# Fitting a minibinder to mosquito PLK4

How can a small helical protein cover a nonpolar surface that is interspersed with polar and positively charged groups? That is the problem posed by this site on the cryptic POLO box 1 (CPB1) domain of the serine/threonine-protein kinase PLK4 from Aedes aegypti. Burying hydrocarbon is generally favorable, but a polar group that loses its water needs a new partner.

Target sequence: KKRLDIPPLNTARLLPNRHKTKNAILSIRSSGEVVLEFIKFKTRYKENRVVDVCRISSDGLRFVLYHPDGGKGVPIEEEPPDLPPGGADSIFSYENLPEKHWKKYQYAARFVQMVKAK

Starting minibinder, 85 residues: GLIAQINQIMRDLAGVIAANSPSALKDIKALLARNKRVYDDFERRKANGEISEERAREILALLEKAKREMKQAYLKRLDEEMGNN

Folding the sequences together gives this model.
Amino acid sequence: KKRLDIPPLNTARLLPNRHKTKNAILSIRSSGEVVLEFIKFKTRYKENRVVDVCRISSDGLRFVLYHPDGGKGVPIEEEPPDLPPGGADSIFSYENLPEKHWKKYQYAARFVQMVKAK
Amino acid sequence: GLIAQINQIMRDLAGVIAANSPSALKDIKALLARNKRVYDDFERRKANGEISEERAREILALLEKAKREMKQAYLKRLDEEMGNN
Repeated sequence: KKRLDIPPLNTARLLPNRHKTKNAILSIRSSGEVVLEFIKFKTRYKENRVVDVCRISSDGLRFVLYHPDGGKGVPIEEEPPDLPPGGADSIFSYENLPEKHWKKYQYAARFVQMVKAK
Repeated sequence: GLIAQINQIMRDLAGVIAANSPSALKDIKALLARNKRVYDDFERRKANGEISEERAREILALLEKAKREMKQAYLKRLDEEMGNN
């Protein structure tokens, strides 16, 4: 069975970091958690909004996905959107991450690798 | 010399960006590795007393600037690859 071809990310000993790109905001939180906030322009609101959030544990072994405001998104702020009161849409382990989410994980892992690069 | 090597790395980075090839992320990582080897050579020469204090500051500034620019280019390209999905 094919598996994700990048090793688990690890943020041990990394300082908090926030990097905004055109399509996403990539963060390492003080807890070591990695957060990807995916941004889309919403014509009805005439602004960019965070529509998907992935949170990955410091050891890279837990992946949490949610869609702020049911996918309508929320405005970009300095802090990532909180989990909805009803909880995350999906929670996966690294070992059982569905293939449709592998690119998101790889994005986070490559970001962490680049933060570590000397 | 060391400055010439750093300058060549930055010219090669510009070439990688302009080429926009499927291998761009790999190529930028290779340039980062080259810059690291120049950094290690710099540290060795500095430790041996081969570089004046003023020259050492200049070389370090160039190495750090090159590193920042390559990381920024990498993350920009990574975002572009994700945005195509």

Every structure and outcome here is computed, and none is measured in an experiment.

The starting binder meets the target mainly through helix 3, with some help from helix 2. Opposite lies a target helix bearing Tyr107, Arg110, Phe111 and Met114, followed by Ala117 and Lys118. Beside it are target strands and a loop running from Thr21 to Asn23. Each design is built on the current lead, the best so far, and compared with it.

## 1. Position 79

We begin with methionine in place of Asp79 on binder helix 3. The aspartate hydrogen-bonds to target Thr21, Asn23 and Tyr107, and to the loop backbone at Lys22 and Asn23. The prediction is an improvement on the starting design, and Met79 is carried forward.

Methionine gives up those bonds and lies against target His19, Thr21, Ala24, Ile25, Leu26 and Phe111. In this particular setting, the broader packing seems to outweigh the lost polar contacts.

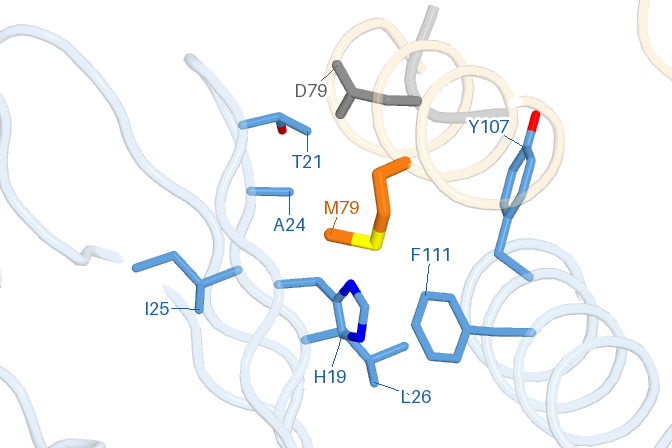
Methionine (orange) in place of Asp79 (gray), with target residues including His19, Thr21, Leu26 and Phe111 in blue. Each close-up shows one of several predicted models, with close polar atoms joined by dashes; the text follows the consensus of the predictions, so the two can differ.

## 2. Position 78

Next comes isoleucine in place of Leu78, a helix 3 residue resting on target Tyr107, Arg110 and Phe111. What this does to predicted binding is strengthen it, and the design becomes the current lead.

Isoleucine has the same neighbors, while binder Glu81 gains a hydrogen bond to target Tyr107 and binder Asn85 loses one. Branching nearer the backbone may improve the fit, but the contacts offer no clear explanation.

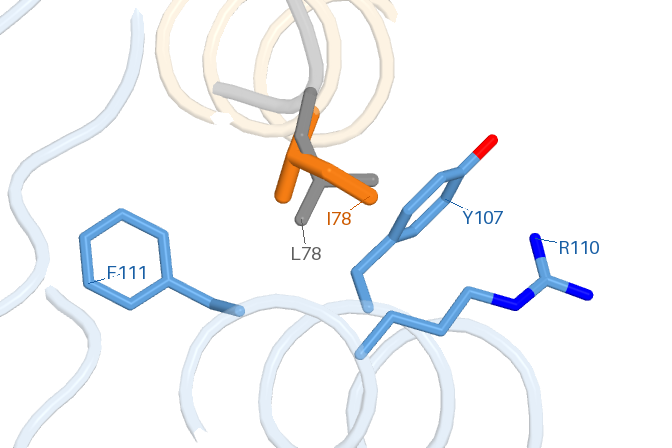
Isoleucine in place of Leu78, with target Tyr107, Arg110 and Phe111.

## 3. Position 83

This design has glutamine in place of Gly83, which only grazes target Asn23 and Ala24 from the end of helix 3. Bearing this substitution, the binder is expected to bind far less strongly, so glycine stays.

Glutamine hydrogen-bonds to target Thr21 and the Asn23 backbone, while binder Leu75 loses contact with target Val115. Making room for a side chain beside the loop may cost more than the new bonds return.

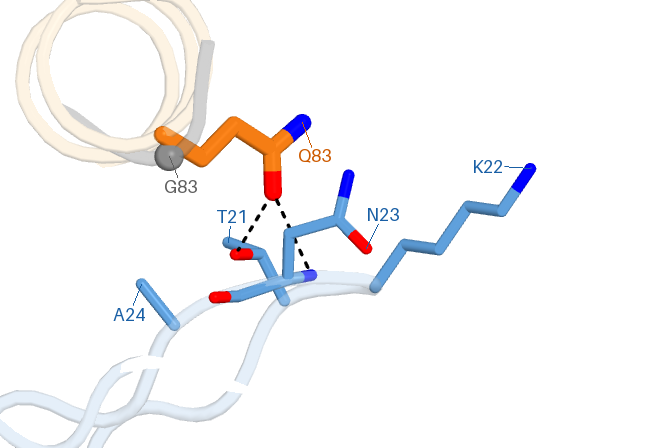
Glutamine in place of Gly83, with target Thr21, Lys22, Asn23 and Ala24.

## 4. Positions 75 and 78

Here helix 3 takes aspartate in place of Leu75 and glutamate in place of Ile78. The leucine covers target Phe111, Met114 and Val115, and the isoleucine covers Tyr107, Arg110 and Phe111. With both substitutions, the modelled binder appears to fall far short of the current lead, and neither is kept.

Both acids form salt bridges with target Arg110, but the binder shifts, and its Leu32 and Lys71 leave target Met114. Placing charges on a nonpolar surface is the likely penalty, although we cannot divide it between the substitutions.

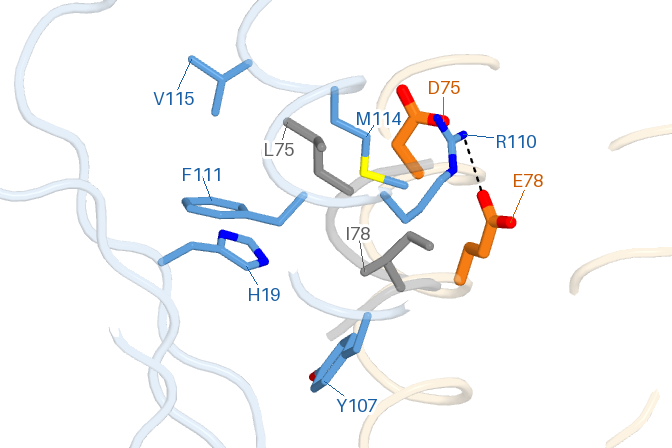
Aspartate in place of Leu75 and glutamate in place of Ile78, with target residues including Arg110, Phe111 and Met114.

## 5. Positions 67 and 82

Now consider serine in place of Lys67 and isoleucine in place of Met82, both on helix 3. The lysine leans on target Lys118, and the methionine on target Leu36, Phe38 and Tyr107. The computed result is a regression from the current lead, which stands.

Serine hardly reaches target Lys118. Isoleucine keeps target Phe38 and Tyr107 but exchanges Leu36 for Ala24. Both new side chains are shorter, and either loss of reach could matter.

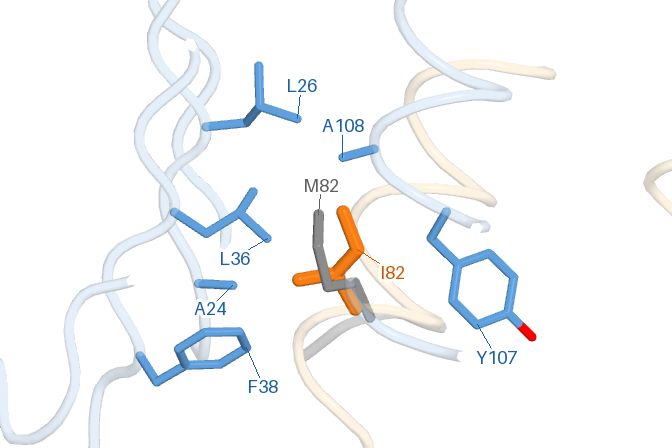
Isoleucine in place of Met82, with target residues including Ala24, Leu36, Phe38 and Tyr107.

## 6. Position 82

The next substitution is tyrosine in place of Met82, again facing target Leu36, Phe38 and Tyr107. Its predicted effect is to weaken binding greatly, and it is set aside.

The binder cannot be placed reliably, so there are no new contacts to interpret. A rigid ring may be too bulky for this space between the target's strands and helix.

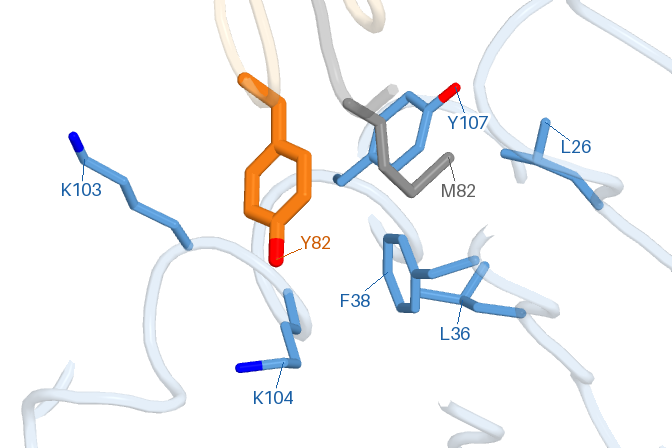
Tyrosine in place of Met82, with target residues including Leu26, Leu36, Phe38 and Tyr107.

## 7. Position 79

Aspartate in place of Met79 restores the starting residue, now beside binder Ile78. The methionine touches target His19, Thr21, Ala24, Ile25, Leu26 and Phe111. Carrying the aspartate, the binder is predicted to bind less strongly, so the current lead keeps Met79.

Hydrogen bonds to target Thr21, Asn23 and Tyr107 return, but the binder moves. Its Leu32 loses target Met114, and its Leu75 loses target Phe111. In this background, engaging the loop apparently comes at the expense of packing elsewhere.

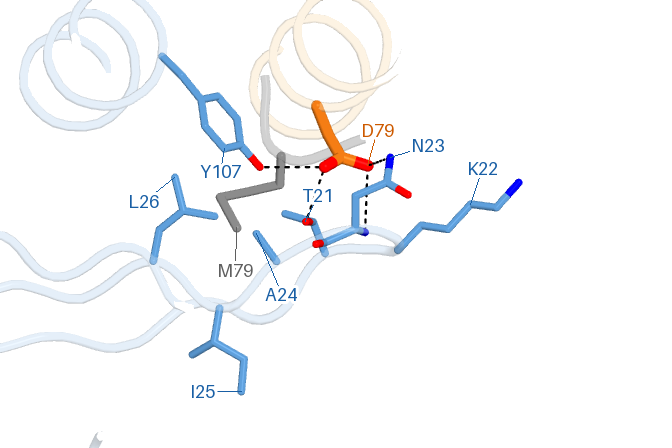
Aspartate in place of Met79, with target residues including Thr21, Asn23, Leu26 and Tyr107.

## 8. Position 71

This design puts glutamate in place of Lys71, a helix 3 residue that lies against target Met114 and hydrogen-bonds to the Ala117 backbone. With glutamate there, the modelled binder appears to underperform the current lead by a wide margin, and lysine is retained.

No dependable bound arrangement emerges. One plausible reason is that lysine can donate a hydrogen bond to a backbone carbonyl, whereas a carboxylate cannot.

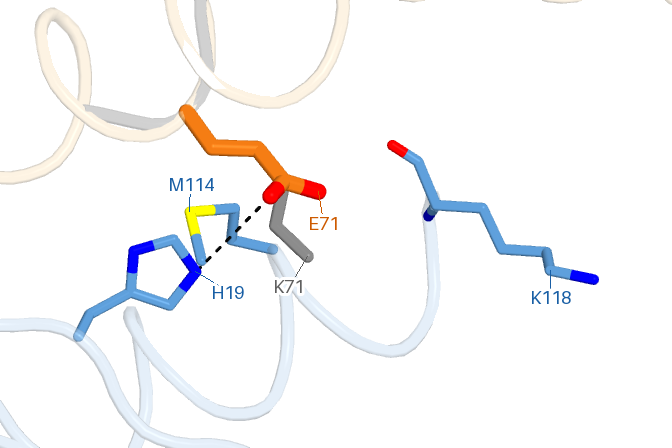
Glutamate in place of Lys71, with the earlier binder overlaid on the new pose beside target His19, Met114 and Lys118.

## 9. Positions 7 and 82

Glutamate in place of Asn7 is paired with isoleucine in place of Met82. The asparagine, on helix 1, has no consistent target contact, while the methionine meets target Leu36, Phe38 and Tyr107. The prediction is essentially no change from the current lead, and neither substitution is adopted.

Binder Glu7 also lacks a consistent partner, and Ile82 keeps the methionine's neighbors. Isoleucine thus seems tolerated, which casts suspicion on the serine in design 5.

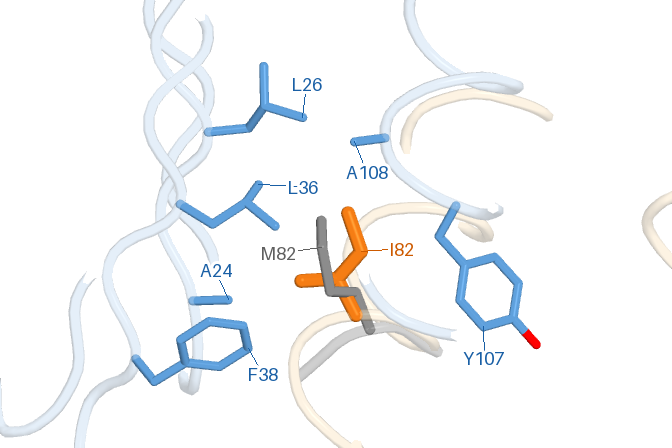
Isoleucine in place of Met82, with target residues including Leu26, Leu36, Phe38 and Tyr107.

## 10. Positions 29, 36 and 74

Helix 2 receives leucine in place of Lys29 and aspartate in place of Lys36, and helix 3 receives phenylalanine in place of Tyr74. Beforehand, binder Lys29 only brushes target Met114, Tyr74 rests on it, and Lys36 has no regular partner. Together the substitutions strengthen predicted binding, and all three are carried forward.

Leu29 lies against target Arg110, Gln113 and Met114, and Phe74 against target Arg110, Phe111 and Met114. Asp36 hydrogen-bonds to the backbone of target Lys118. The binder also shifts, bringing its Leu25 onto target Tyr107 while its Ile78 leaves target Arg110 and Phe111. Fuller engagement of helix 2 probably helps, but no single substitution can take the credit.

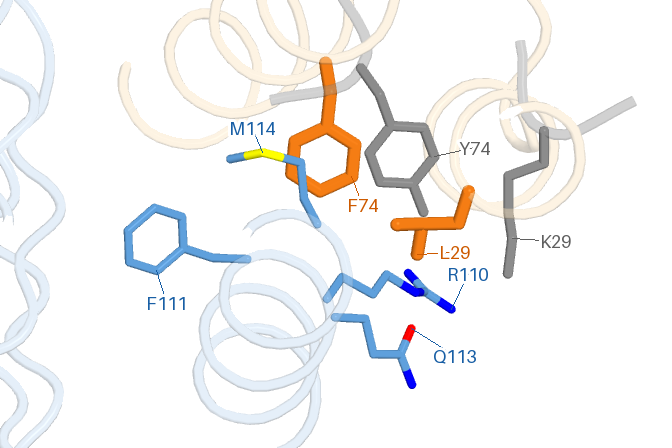
Phenylalanine in place of Tyr74 and leucine in place of Lys29, with target Arg110, Phe111, Gln113 and Met114.

## 11. Position 82

Isoleucine in place of Met82 now appears alone. In the current lead, the methionine reaches target Ala24, Leu26, Leu36, Phe38 and Tyr107. Bearing this substitution, the binder is expected to bind with about the same strength, so methionine stays.

Isoleucine gives up target Leu26 and Leu36, while binder Ile78 regains target Phe111. Such exchanges may roughly cancel.

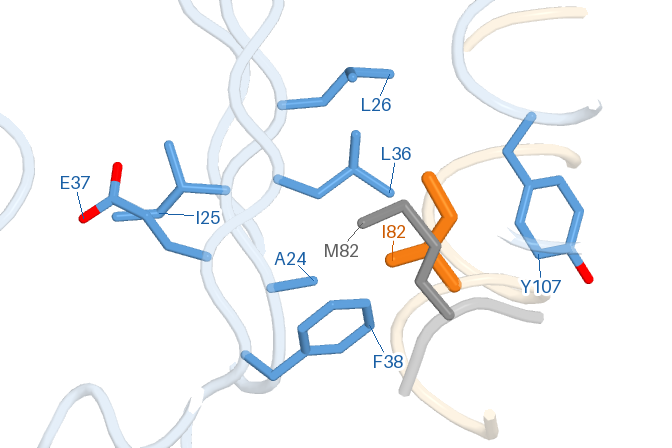
Isoleucine in place of Met82, with target residues including Ala24, Leu26, Leu36, Phe38 and Tyr107.

## 12. Position 71

Here we have leucine in place of Lys71, which still touches target Met114 and bonds to the Ala117 backbone. With leucine present, the modelled binder appears to trail the current lead by a long way, and the substitution is dropped.

The binder's placement is too uncertain to assign contacts. Read alongside design 8, this suggests that the position depends on lysine's length or its charged amino group, which both replacements lack.

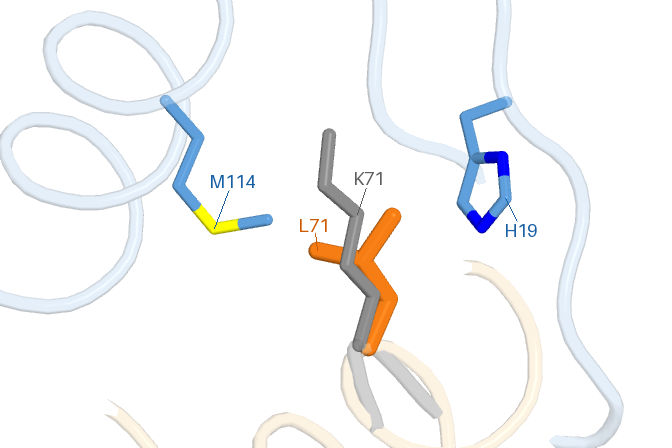
Leucine in place of Lys71, with the earlier binder overlaid on the new pose beside target His19 and Met114.

## 13. Position 75

This design has histidine in place of Leu75, which now sits against target His19, Phe111 and Met114. The computed outcome is a large regression from the current lead, so leucine remains.

There is no trustworthy pose to inspect. A polar ring probably suits this largely nonpolar patch poorly, a reading consistent with the aspartate in design 4.

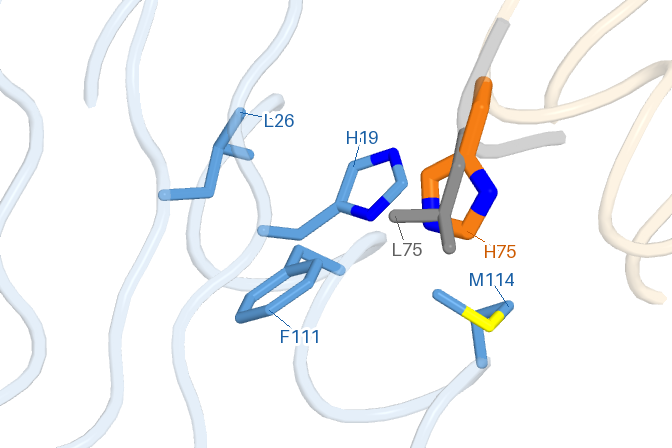
Histidine in place of Leu75, with target His19, Leu26, Phe111 and Met114.

## 14. Positions 79 and 82

Aspartate in place of Met79 is combined with isoleucine in place of Met82. Met79 contacts target His19, Thr21, Ala24 and Leu26, while Met82 contacts target Ala24, Leu26, Leu36, Phe38 and Tyr107. What the pair does to predicted binding is strengthen it, and both are kept.

Asp79 hydrogen-bonds to target Thr21 and Asn23 and to the backbone of Lys22 and Asn23. Ile82 nestles against target Asn23, Ala24, Phe38 and Tyr107, and binder Tyr39 gains contact with target Lys118.

Isoleucine alone is neutral in design 11, which points to the aspartate, by itself or in cooperation with Ile82. Yet the same aspartate is unfavorable in design 7. Perhaps the added support from helix 2, or the shorter neighbor at position 82, now lets it engage the loop without disturbing the central packing.

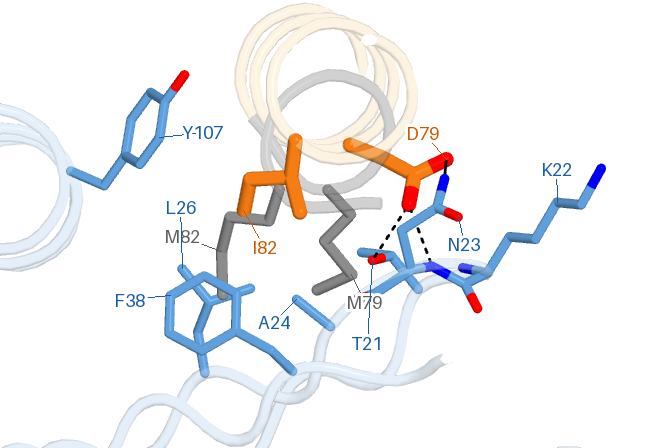
Aspartate in place of Met79 and isoleucine in place of Met82, with target residues including Thr21, Lys22, Asn23, Phe38 and Tyr107.

## What the target asks of a binder

Design 14 is the best overall, with a confidently modelled interface and far better predicted binding than the start. It differs from the start by Leu29, Asp36, Phe74, Ile78 and Ile82.

Final sequence: GLIAQINQIMRDLAGVIAANSPSALKDILALLARNDRVYDDFERRKANGEISEERAREILALLEKAKREMKQAFLKRIDEEIGNN

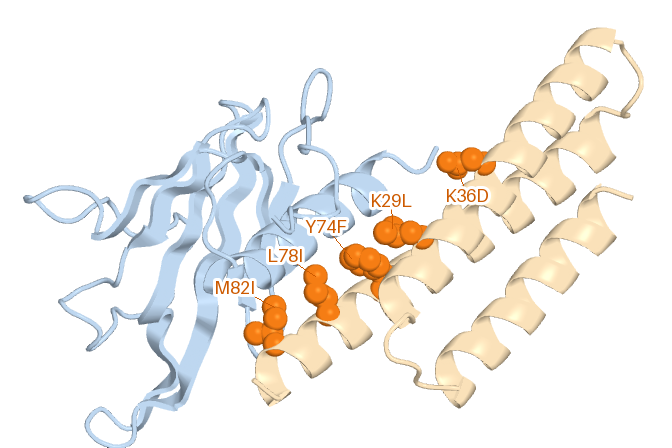
The final complex, with the target in pale blue, the binder in pale orange, and side chains that differ from the start as orange spheres.

The predictions favor a nonpolar face spread over two helices. Binder Leu29, Leu32, Phe74 and Leu75 gather around target Met114, while binder Leu25, Ile78 and Ile82 meet target Tyr107. Isoleucine is preferred to leucine at position 78, and position 82 accepts methionine or isoleucine.

Polar contacts frame this face. Binder Asp36 and Lys67 bond to the backbone of target Lys118, and binder Asp40 and Glu81 form salt bridges with target Lys118 and Lys103, respectively. Lysine is favored at binder position 71, although its backbone hydrogen bond is absent from the final model. Position 79 depends on its surroundings, with methionine favored early and aspartate in the final combination.

The predictions argue against acids at binder positions 75 and 78 together, histidine at 75, glutamate or leucine at 71, tyrosine at 82 and glutamine at 83. They favor new polar contacts where the nonpolar packing around target Phe111 and Met114 stays intact.